The surface that the nanobody covered on its target, a DUF2441 domain-containing protein from Lysinibacillus, was made of two helical stretches and the loops that follow them, with the start of the chain alongside.

The target's sequence was: MNRVRNRKFLHVNKIDSKNNKLLNVGEKIKFGDDFNPYRNSYEYGNVSLEDNVGSLIKAVTLYWHFTLETIFEEERIKINPELPSRLKCIWLTDKECLSYWYKQLSQADVKLQTVELDVTGKILKCDAHWVELQPSPLELVRENAQQYWNGVIKCEYKIEYLFEGNIEVSSIFQ

The starting nanobody's sequence was: DVQLQASGGGSVQAGGSLRLSCVASQNISIFVTMGWYRQVPGSQRERVALINNYGTWYAGSVEGRFTISRDNAKNSIYLQMNNLKPEDSAVYYCRAYRRRDYWGQGTQVTVSS

Structure prediction before any mutation:
């Protein structure tokens, strides 16, 4: 985990009509004080259970991801609570990992915006390999969380940066 | 059960150096993280430095002056403290985390003006 000043990183901004807005050059935002939109989707999002398998699968998947994130946050606090939190951060990427993350975030009905940010604050280089876990015993989730928070890199193309601090949009792509 | 023994504290004038040691009763490679904390009477313990198999972390107030290291063969971690200041005076505790916390009994560091 490092502090950075006036460093440039990339970010794939997921635009939806409710929570995330289009970013513009010169825009300045601070992350780390409040929960981010990702975490707020679990707090305020509606889960609709209908009498069909698809609806049930969506609900189970949501609660599995919520369980993962809860355990990851618990382990962060035990290991070092000064590390950027997945619940308060903005995710950054670099040129080497951009195409992977753009693809992972691409979905029907989802608009993406790739921006370059000038960032000053706390940053942690992490490997998303550890978070990409199928439903498993919770002990295995904790072991993966421990690898993640200790910065163990296993899949260099899945690197993500957790950032808390000040950002300024310096460029917008496509 | 895991036992941690911290040592190497003492009195030194401002600008001086000290090296703390923490010896574990078990192979330290099993711990998710180890580190040094400090406490003055009436305050909460403060994180000073952490170490694992892959990297280190330092509090802003000590970065550049303190260095944490480990020696797996001796089951030990160390804290090299340079350019000491009076505000560094505290009882220093070593910590090891694996499923639960293990704490050493502490070693006093006193820095005089």
């Amino acid at each position: 985990m490092n502090r950075v000043r006036n460093r440039k990183f990339l970010h794939v901004n997921k635009i939806d009509s409710k929570n995330n807005k289009l970013l513009n050059v010169g825009e300045k935002i601070k992350f780390g004080d409040d929960f981010n939109p990702y975490r707020n989707s679990y707090e305020y999002g509606n889960v609709s259970l209908e009498d069909n398998v698809g609806s049930l699968i969506k609900a189970v998947t949501l609660y599995w991801h919520f369980t993962l994130e809860t355990i990851f946050e618990e382990e962060r606090i035990k290991i070092n609570p000064e590390l950027p939190s997945r619940l308060k951060c903005i995710w950054l990427t670099d040129k080497e990992c951009l195409s992977y993350w753009y693809k992972q975030l691409s979905q029907a009905d989802v608009k993406l915006q790739t921006v370059e940010l000038d960032v000053t604050g706390k940053i942690l280089k992490c490997d998303a390999h550890w978070v990409e876990l199928q439903p498993s015993p919770l002990e295995l989730v904790r072991e993966n969380a421990q690898q993640y928070w200790n910065g163990v890199i296993k899949c260099e193309y899945k690197i993500e940066y957790l950032f808390e601090g000040n950002i300024e949009v310096s460029s917008i792509f496509q | 059960d895991v036992q941690l023994q911290a040592s190497g504290g003492g009195s030194v004038q401002a600008g001086g150096s000290l090296r703390l040691s923490c010896v574990a009763s078990q192979n330290i490679s099993i711990f998710v993280t180890m580190g040094w904390y400090r406490q003055v009477p009436g305050s909460q313990r403060e994180r000073v430095a952490l170490i694992n198999n892959y990297g280190t972390w330092y509090a802003g107030s000590v970065e550049g002056r303190f260095t944490i290291s480990r020696d797996n063969a001796k089951n030990s971690i160390y804290l090299q403290m340079n350019n000491l200041k009076p505000e560094d005076s505290a009882v220093y505790y070593c910590r090891a985390y694996r499923r639960r916390d293990y704490w050493g009994q502490g070693t006093q560091v006193t820095v005089s003006s």

Residues are numbered sequentially along each chain, without an antibody numbering scheme. All structures and binding effects described here were computed, and none was observed in an experiment.

On the target, one helix carried E75, K78 and I79 and led into a loop containing N80, P81 and E82. The other carried Q146 and N150, followed by G151 and V152. The binder met this surface with all three CDRs and with framework residue R47, which formed a salt bridge to target E82. Each round made substitutions in the template, the best design up to that point, and was compared with it.

Round 1 tried N52H/Y97H. In CDR2, binder N52 had lain against target N150 and hydrogen-bonded to it. In CDR3, Y97 had hydrogen-bonded to target E75 while resting on K78 and I79. The pair was predicted to weaken binding greatly, and the template was kept. The variant could not be placed reliably on the target. Histidine differs in reach from both original residues and may have disrupted either hydrogen bond, but the two effects could not be separated.

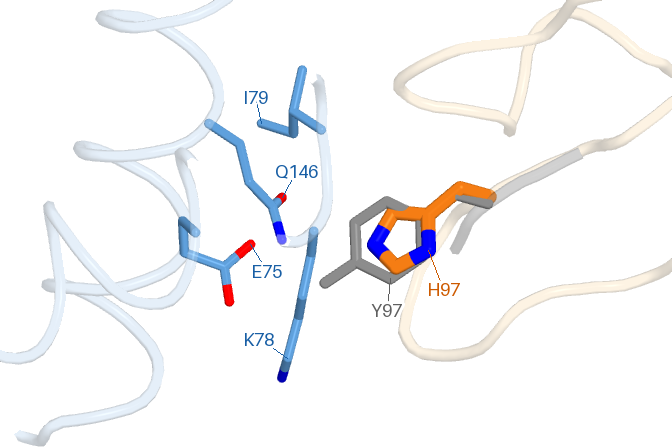
Y97H, laid onto the earlier pose near target E75, K78, I79 and Q146, with the old side chain gray, the new one orange and target residues blue. The close-ups each come from a single predicted structure, whose polar contacts are dashed; a bond that most other predictions lack is treated as absent in the text.

Round 2 combined Y54G/Y97R, replacing the CDR2 tyrosine that had leaned on target V152 and the CDR3 tyrosine that had spanned E75, K78 and I79. The predicted effect was strongly negative, and no dependable pose emerged. Arginine might in principle pair with target E75, but it would also bring a positive charge close to K78. Glycine may have loosened CDR2 as well, so neither substitution could be blamed alone.

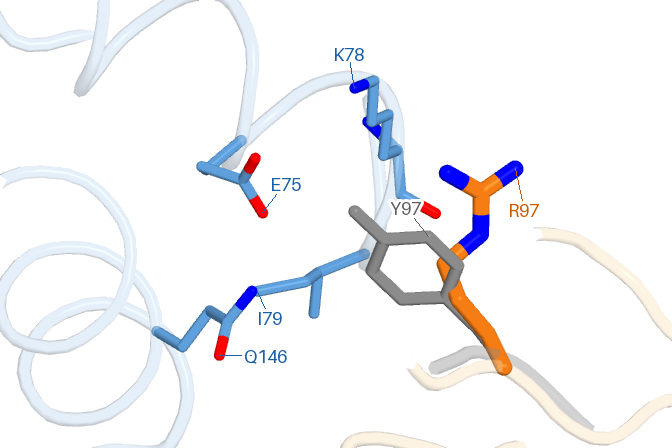
Y97R, laid onto the earlier pose beside target E75, K78, I79 and Q146.

In round 3, Y97K by itself exchanged that ring, with its bond to target E75 and its packing against K78 and I79, for a lysine. This was predicted to weaken binding severely, leaving the binder's position uncertain. A flexible, charged chain was probably a poor replacement for a flat ring on the nonpolar parts of K78 and I79. A nearby acidic residue was evidently not enough to make a positive charge suitable.

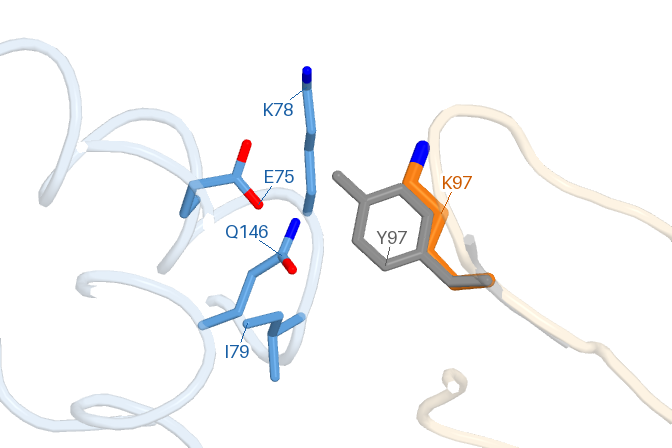
Y97K, superimposed on the earlier pose, with target E75, K78, I79 and Q146.

Round 4 turned to L50M in CDR2, where the leucine had rested against target N80. The predicted effect was sharply negative. No trustworthy complex was obtained, so there were no contacts to explain it. Methionine is about as large as leucine but unbranched and more flexible, which suggested that shape mattered here as well as hydrophobicity.

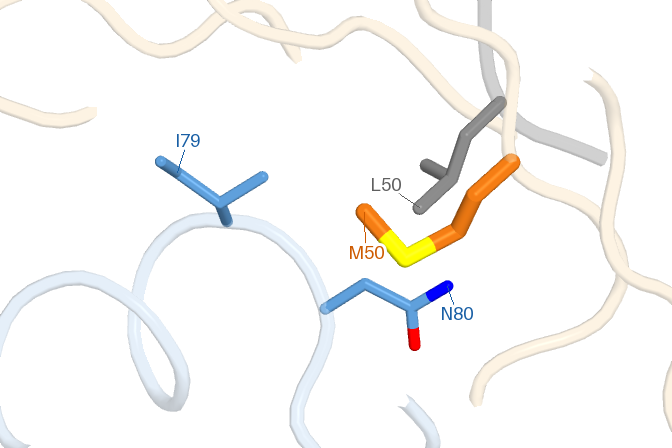
L50M beside target I79 and N80.

Round 5 made V32D/L50Q. Binder V32, in CDR1, had touched target I79 and Q146 and formed a backbone hydrogen bond to N150, while L50 had lain on N80. Together the substitutions were predicted to weaken binding considerably, and the starting design remained the template. The variant had no well-defined pose. Burying a charged or polar group costs it its contacts with water, a plausible penalty at either position.

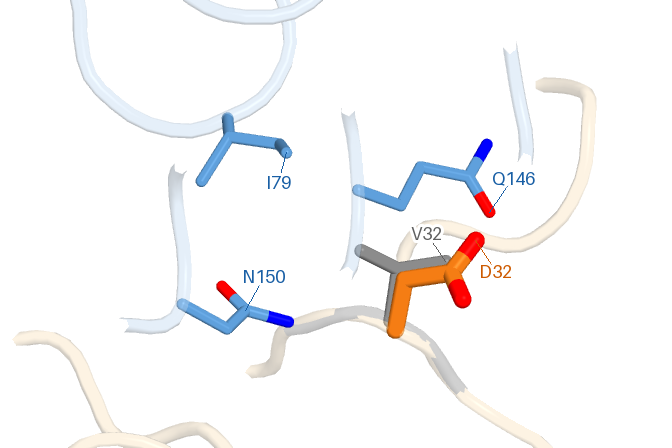
V32D, laid onto the earlier pose among target I79, Q146 and N150.

Round 6 tested Y54S, at the binder tyrosine that had contacted target V152. It was predicted to strengthen binding, and the variant became the template. The serine only grazed target N150 and G151, and binder W57 lost its contact with N80. These contacts did not account for the gain. One possibility was that the bulky ring had hindered the rest of the binder from settling onto the target.

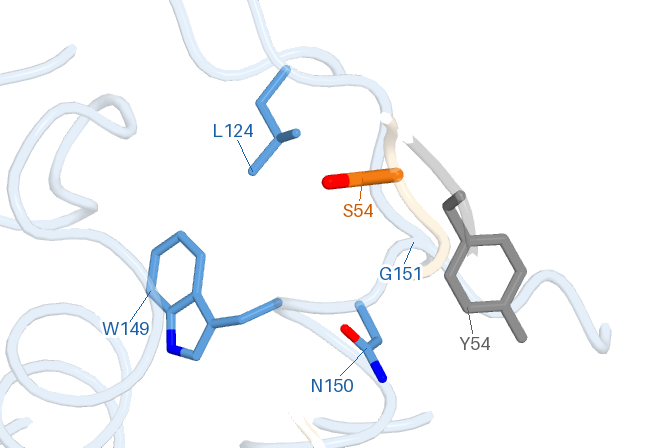
Y54S, with the old binder laid onto the new pose, near target L124, W149, N150 and G151.

In round 7, Y97F removed just the hydroxyl from the tyrosine that had bonded to target E75 and packed against K78 and I79. The predicted effect was negative, and the tyrosine stayed. Phenylalanine kept the packing on K78 and I79 but could not make the hydrogen bond. Because this loss was milder than the one with lysine, ring and hydroxyl each appeared to contribute.

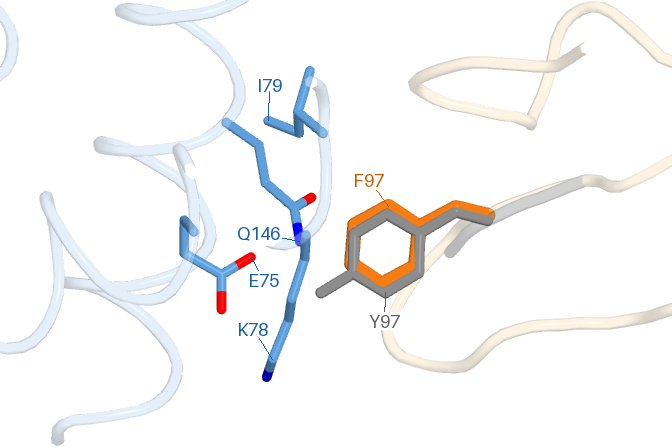
Y97F with target E75, K78, I79 and Q146.

Round 8 paired T33N/Y97G. Binder T33, in CDR1, had sat against target I79, which Y97 also covered along with its contacts to E75 and K78. The combination was predicted to weaken binding drastically, and no convincing arrangement of the two proteins was found. Losing the whole tyrosine side chain could have been sufficient, so the round said little about asparagine at position 33.

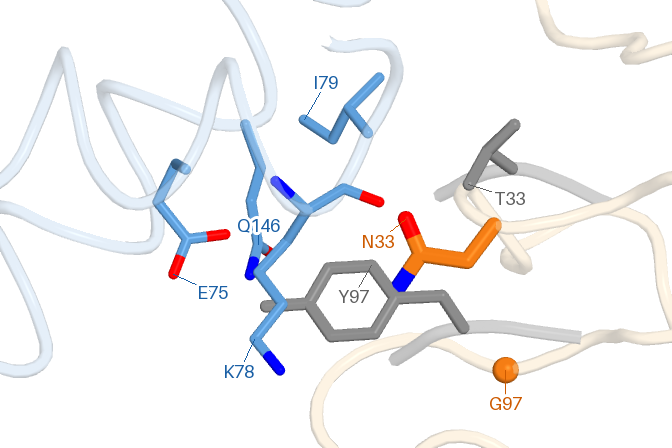
T33N/Y97G, laid onto the earlier pose near target E75, K78, I79 and Q146.

Round 9 introduced N53D at a CDR2 position that had made no consistent contact with the target. The predicted effect was essentially neutral, and the template was unchanged. The aspartate likewise found no lasting partner, so its charge presumably stayed in solvent, where it mattered little.

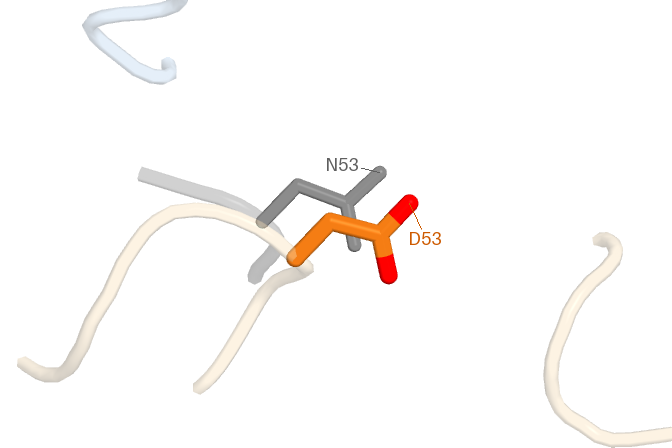
N53D, with the old binder laid onto the new pose and no target residue close enough to be drawn.

Round 10 applied T33V to the binder threonine lying on target I79. The predicted effect was positive, and V33 joined S54 in the template. The valine also packed against I79, and binder R95, which had bonded to the backbone of K78, gained a hydrogen bond to the backbone of I79. Valine has nearly the shape of threonine, with a methyl in place of the hydroxyl. It probably suited the nonpolar isoleucine better without demanding more room.

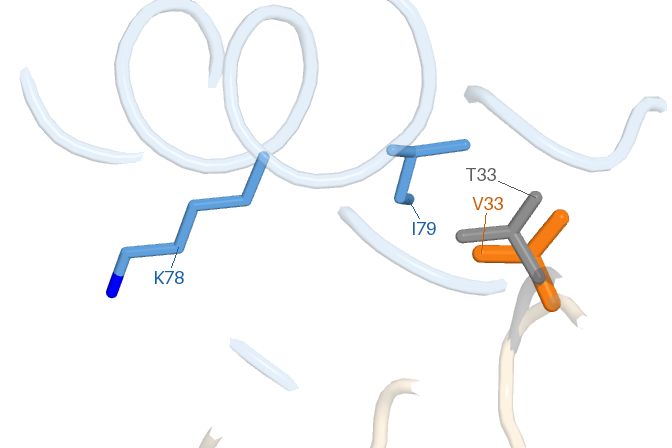
T33V next to target K78 and I79.

Round 11 brought L50F/Y58F, both in CDR2. Binder L50 had contacted target N80, whereas Y58 had had no stable partner. The pair was predicted to strengthen binding, and both were carried forward. F50 lay against N80, and the backbone of F58 hydrogen-bonded to target N2 and R3. In the binder's framework, E63 gained a salt bridge to R3, and R47 added packing against E82.

The interface had thus taken a firmer hold on the target's N-terminus. A rigid ring may have fitted against N80 better than leucine, and much better than flexible methionine. However, neither substitution was tested alone, and bonds made by the backbone of F58 did not show that its side chain was responsible.

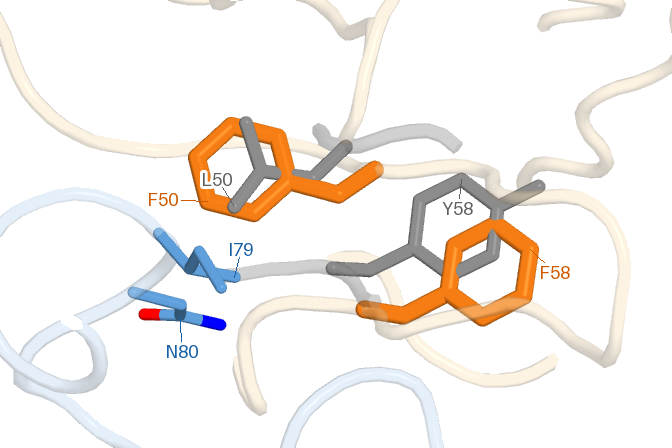
L50F/Y58F, shown with target I79 and N80.

Round 12 tried V33Y, at the binder valine that had packed on target I79. It was predicted to weaken binding by a wide margin, and the variant could not be positioned with any certainty. Since threonine had been accommodated here and the similarly sized valine preferred, the space was probably too tight for a tyrosine.

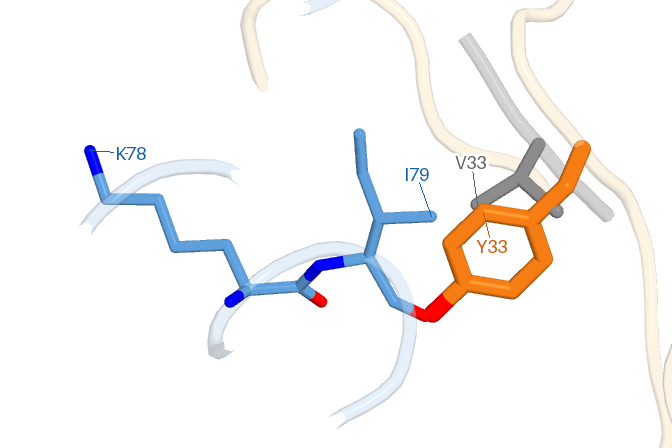
V33Y beside target K78 and I79.

In round 13, S54Y restored the original tyrosine where the serine had lightly brushed target N150, G151 and V152. The predicted effect was strongly negative, so S54 was retained. The ring packed against N150 and G151, and binder R99 gained a salt bridge to target E143. Across the interface, though, binder W57 lost its contact with N2, and F58 lost its backbone bonds to N2 and R3. The larger residue seemed to shift the binder away from the N-terminus, so its extra local contact came at a cost elsewhere.

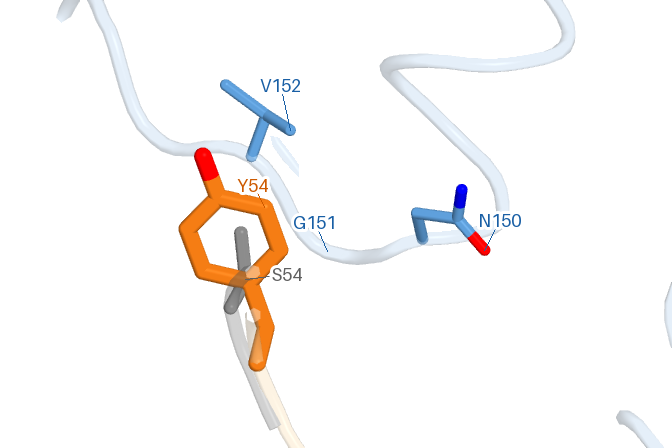
S54Y with target N150, G151 and V152.

Round 14 made V33T/F50L, returning the binder residues that lay on target I79 and N80 to their starting identities. This was predicted to weaken binding substantially, and the template stood. T33 and L50 still touched the same partners, and S54 gained a hydrogen bond to the backbone of target N150. However, binder R47 no longer packed against E82, and W57 came away from N2 and N80. V33 and F50 appeared to help seat their neighbors, although this round could not divide the effect between them.

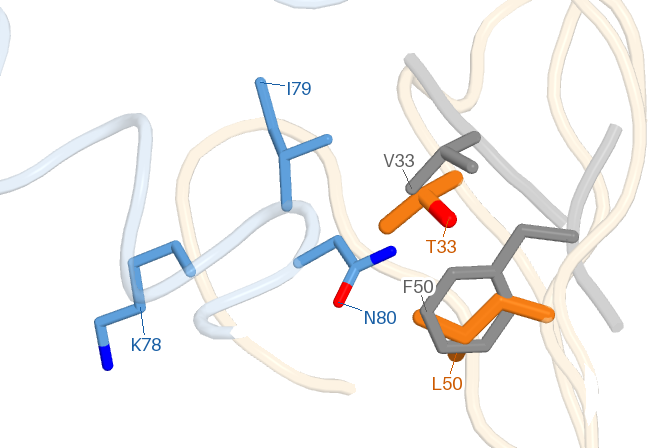
V33T/F50L near target K78, I79 and N80.

Round 15 tested W57R in CDR2, where the tryptophan had lain across target N2, N80 and E82. The predicted effect was heavily negative, and no reliable binding mode remained. Arginine might have paired with E82, but binder R47 already did so. The broad indole ring, which bridged the target's loop and N-terminus, was probably the more useful feature.

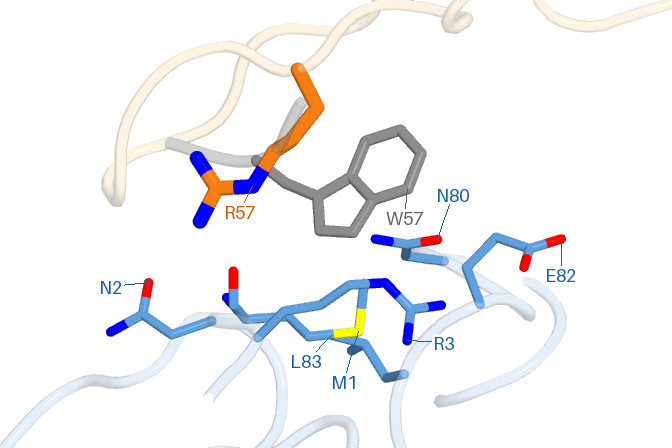
W57R among target M1, N2, R3, N80, E82 and L83.

The best design overall was the template from round 11, carrying T33V/L50F/Y54S/Y58F. It was predicted to bind far more strongly than the starting nanobody, and its interface was modelled with confidence.

Its sequence was: DVQLQASGGGSVQAGGSLRLSCVASQNISIFVVMGWYRQVPGSQRERVAFINNSGTWFAGSVEGRFTISRDNAKNSIYLQMNNLKPEDSAVYYCRAYRRRDYWGQGTQVTVSS

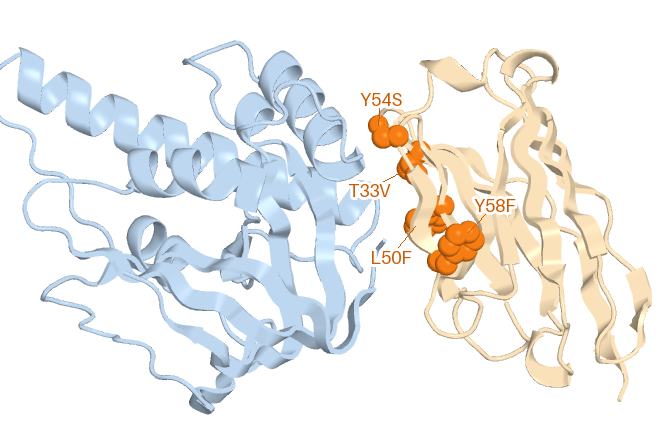
The whole final complex, with the target pale blue, the binder pale orange and the side chains that differ from the start as orange spheres.

On this target, the predictions favored close, largely nonpolar cover for I79, supplied by binder V32, a compact valine at 33 and the ring of Y97. Tyrosine was the best residue tried at 97, where its hydroxyl also reached target E75. Along the adjoining loop, they favored tryptophan at binder position 57 and phenylalanine at 50, the latter gained together with F58. A small serine was preferred at 54, while 53 accepted either asparagine or aspartate.

Polar contacts surrounded this core in the favored design, though their individual worth was not isolated. Binder N52 and the backbone of V32 bonded to target N150, R95 to the backbone of K78 and I79, and the backbone of F58 to N2 and R3. Salt bridges joined binder R47 to target E82 and binder E63 to target R3. The predictions argued against tyrosine at binder positions 33 and 54, methionine at 50, losing the hydroxyl at 97, and trading the rings at 57 or 97 for positively charged chains, even with a target glutamate close by.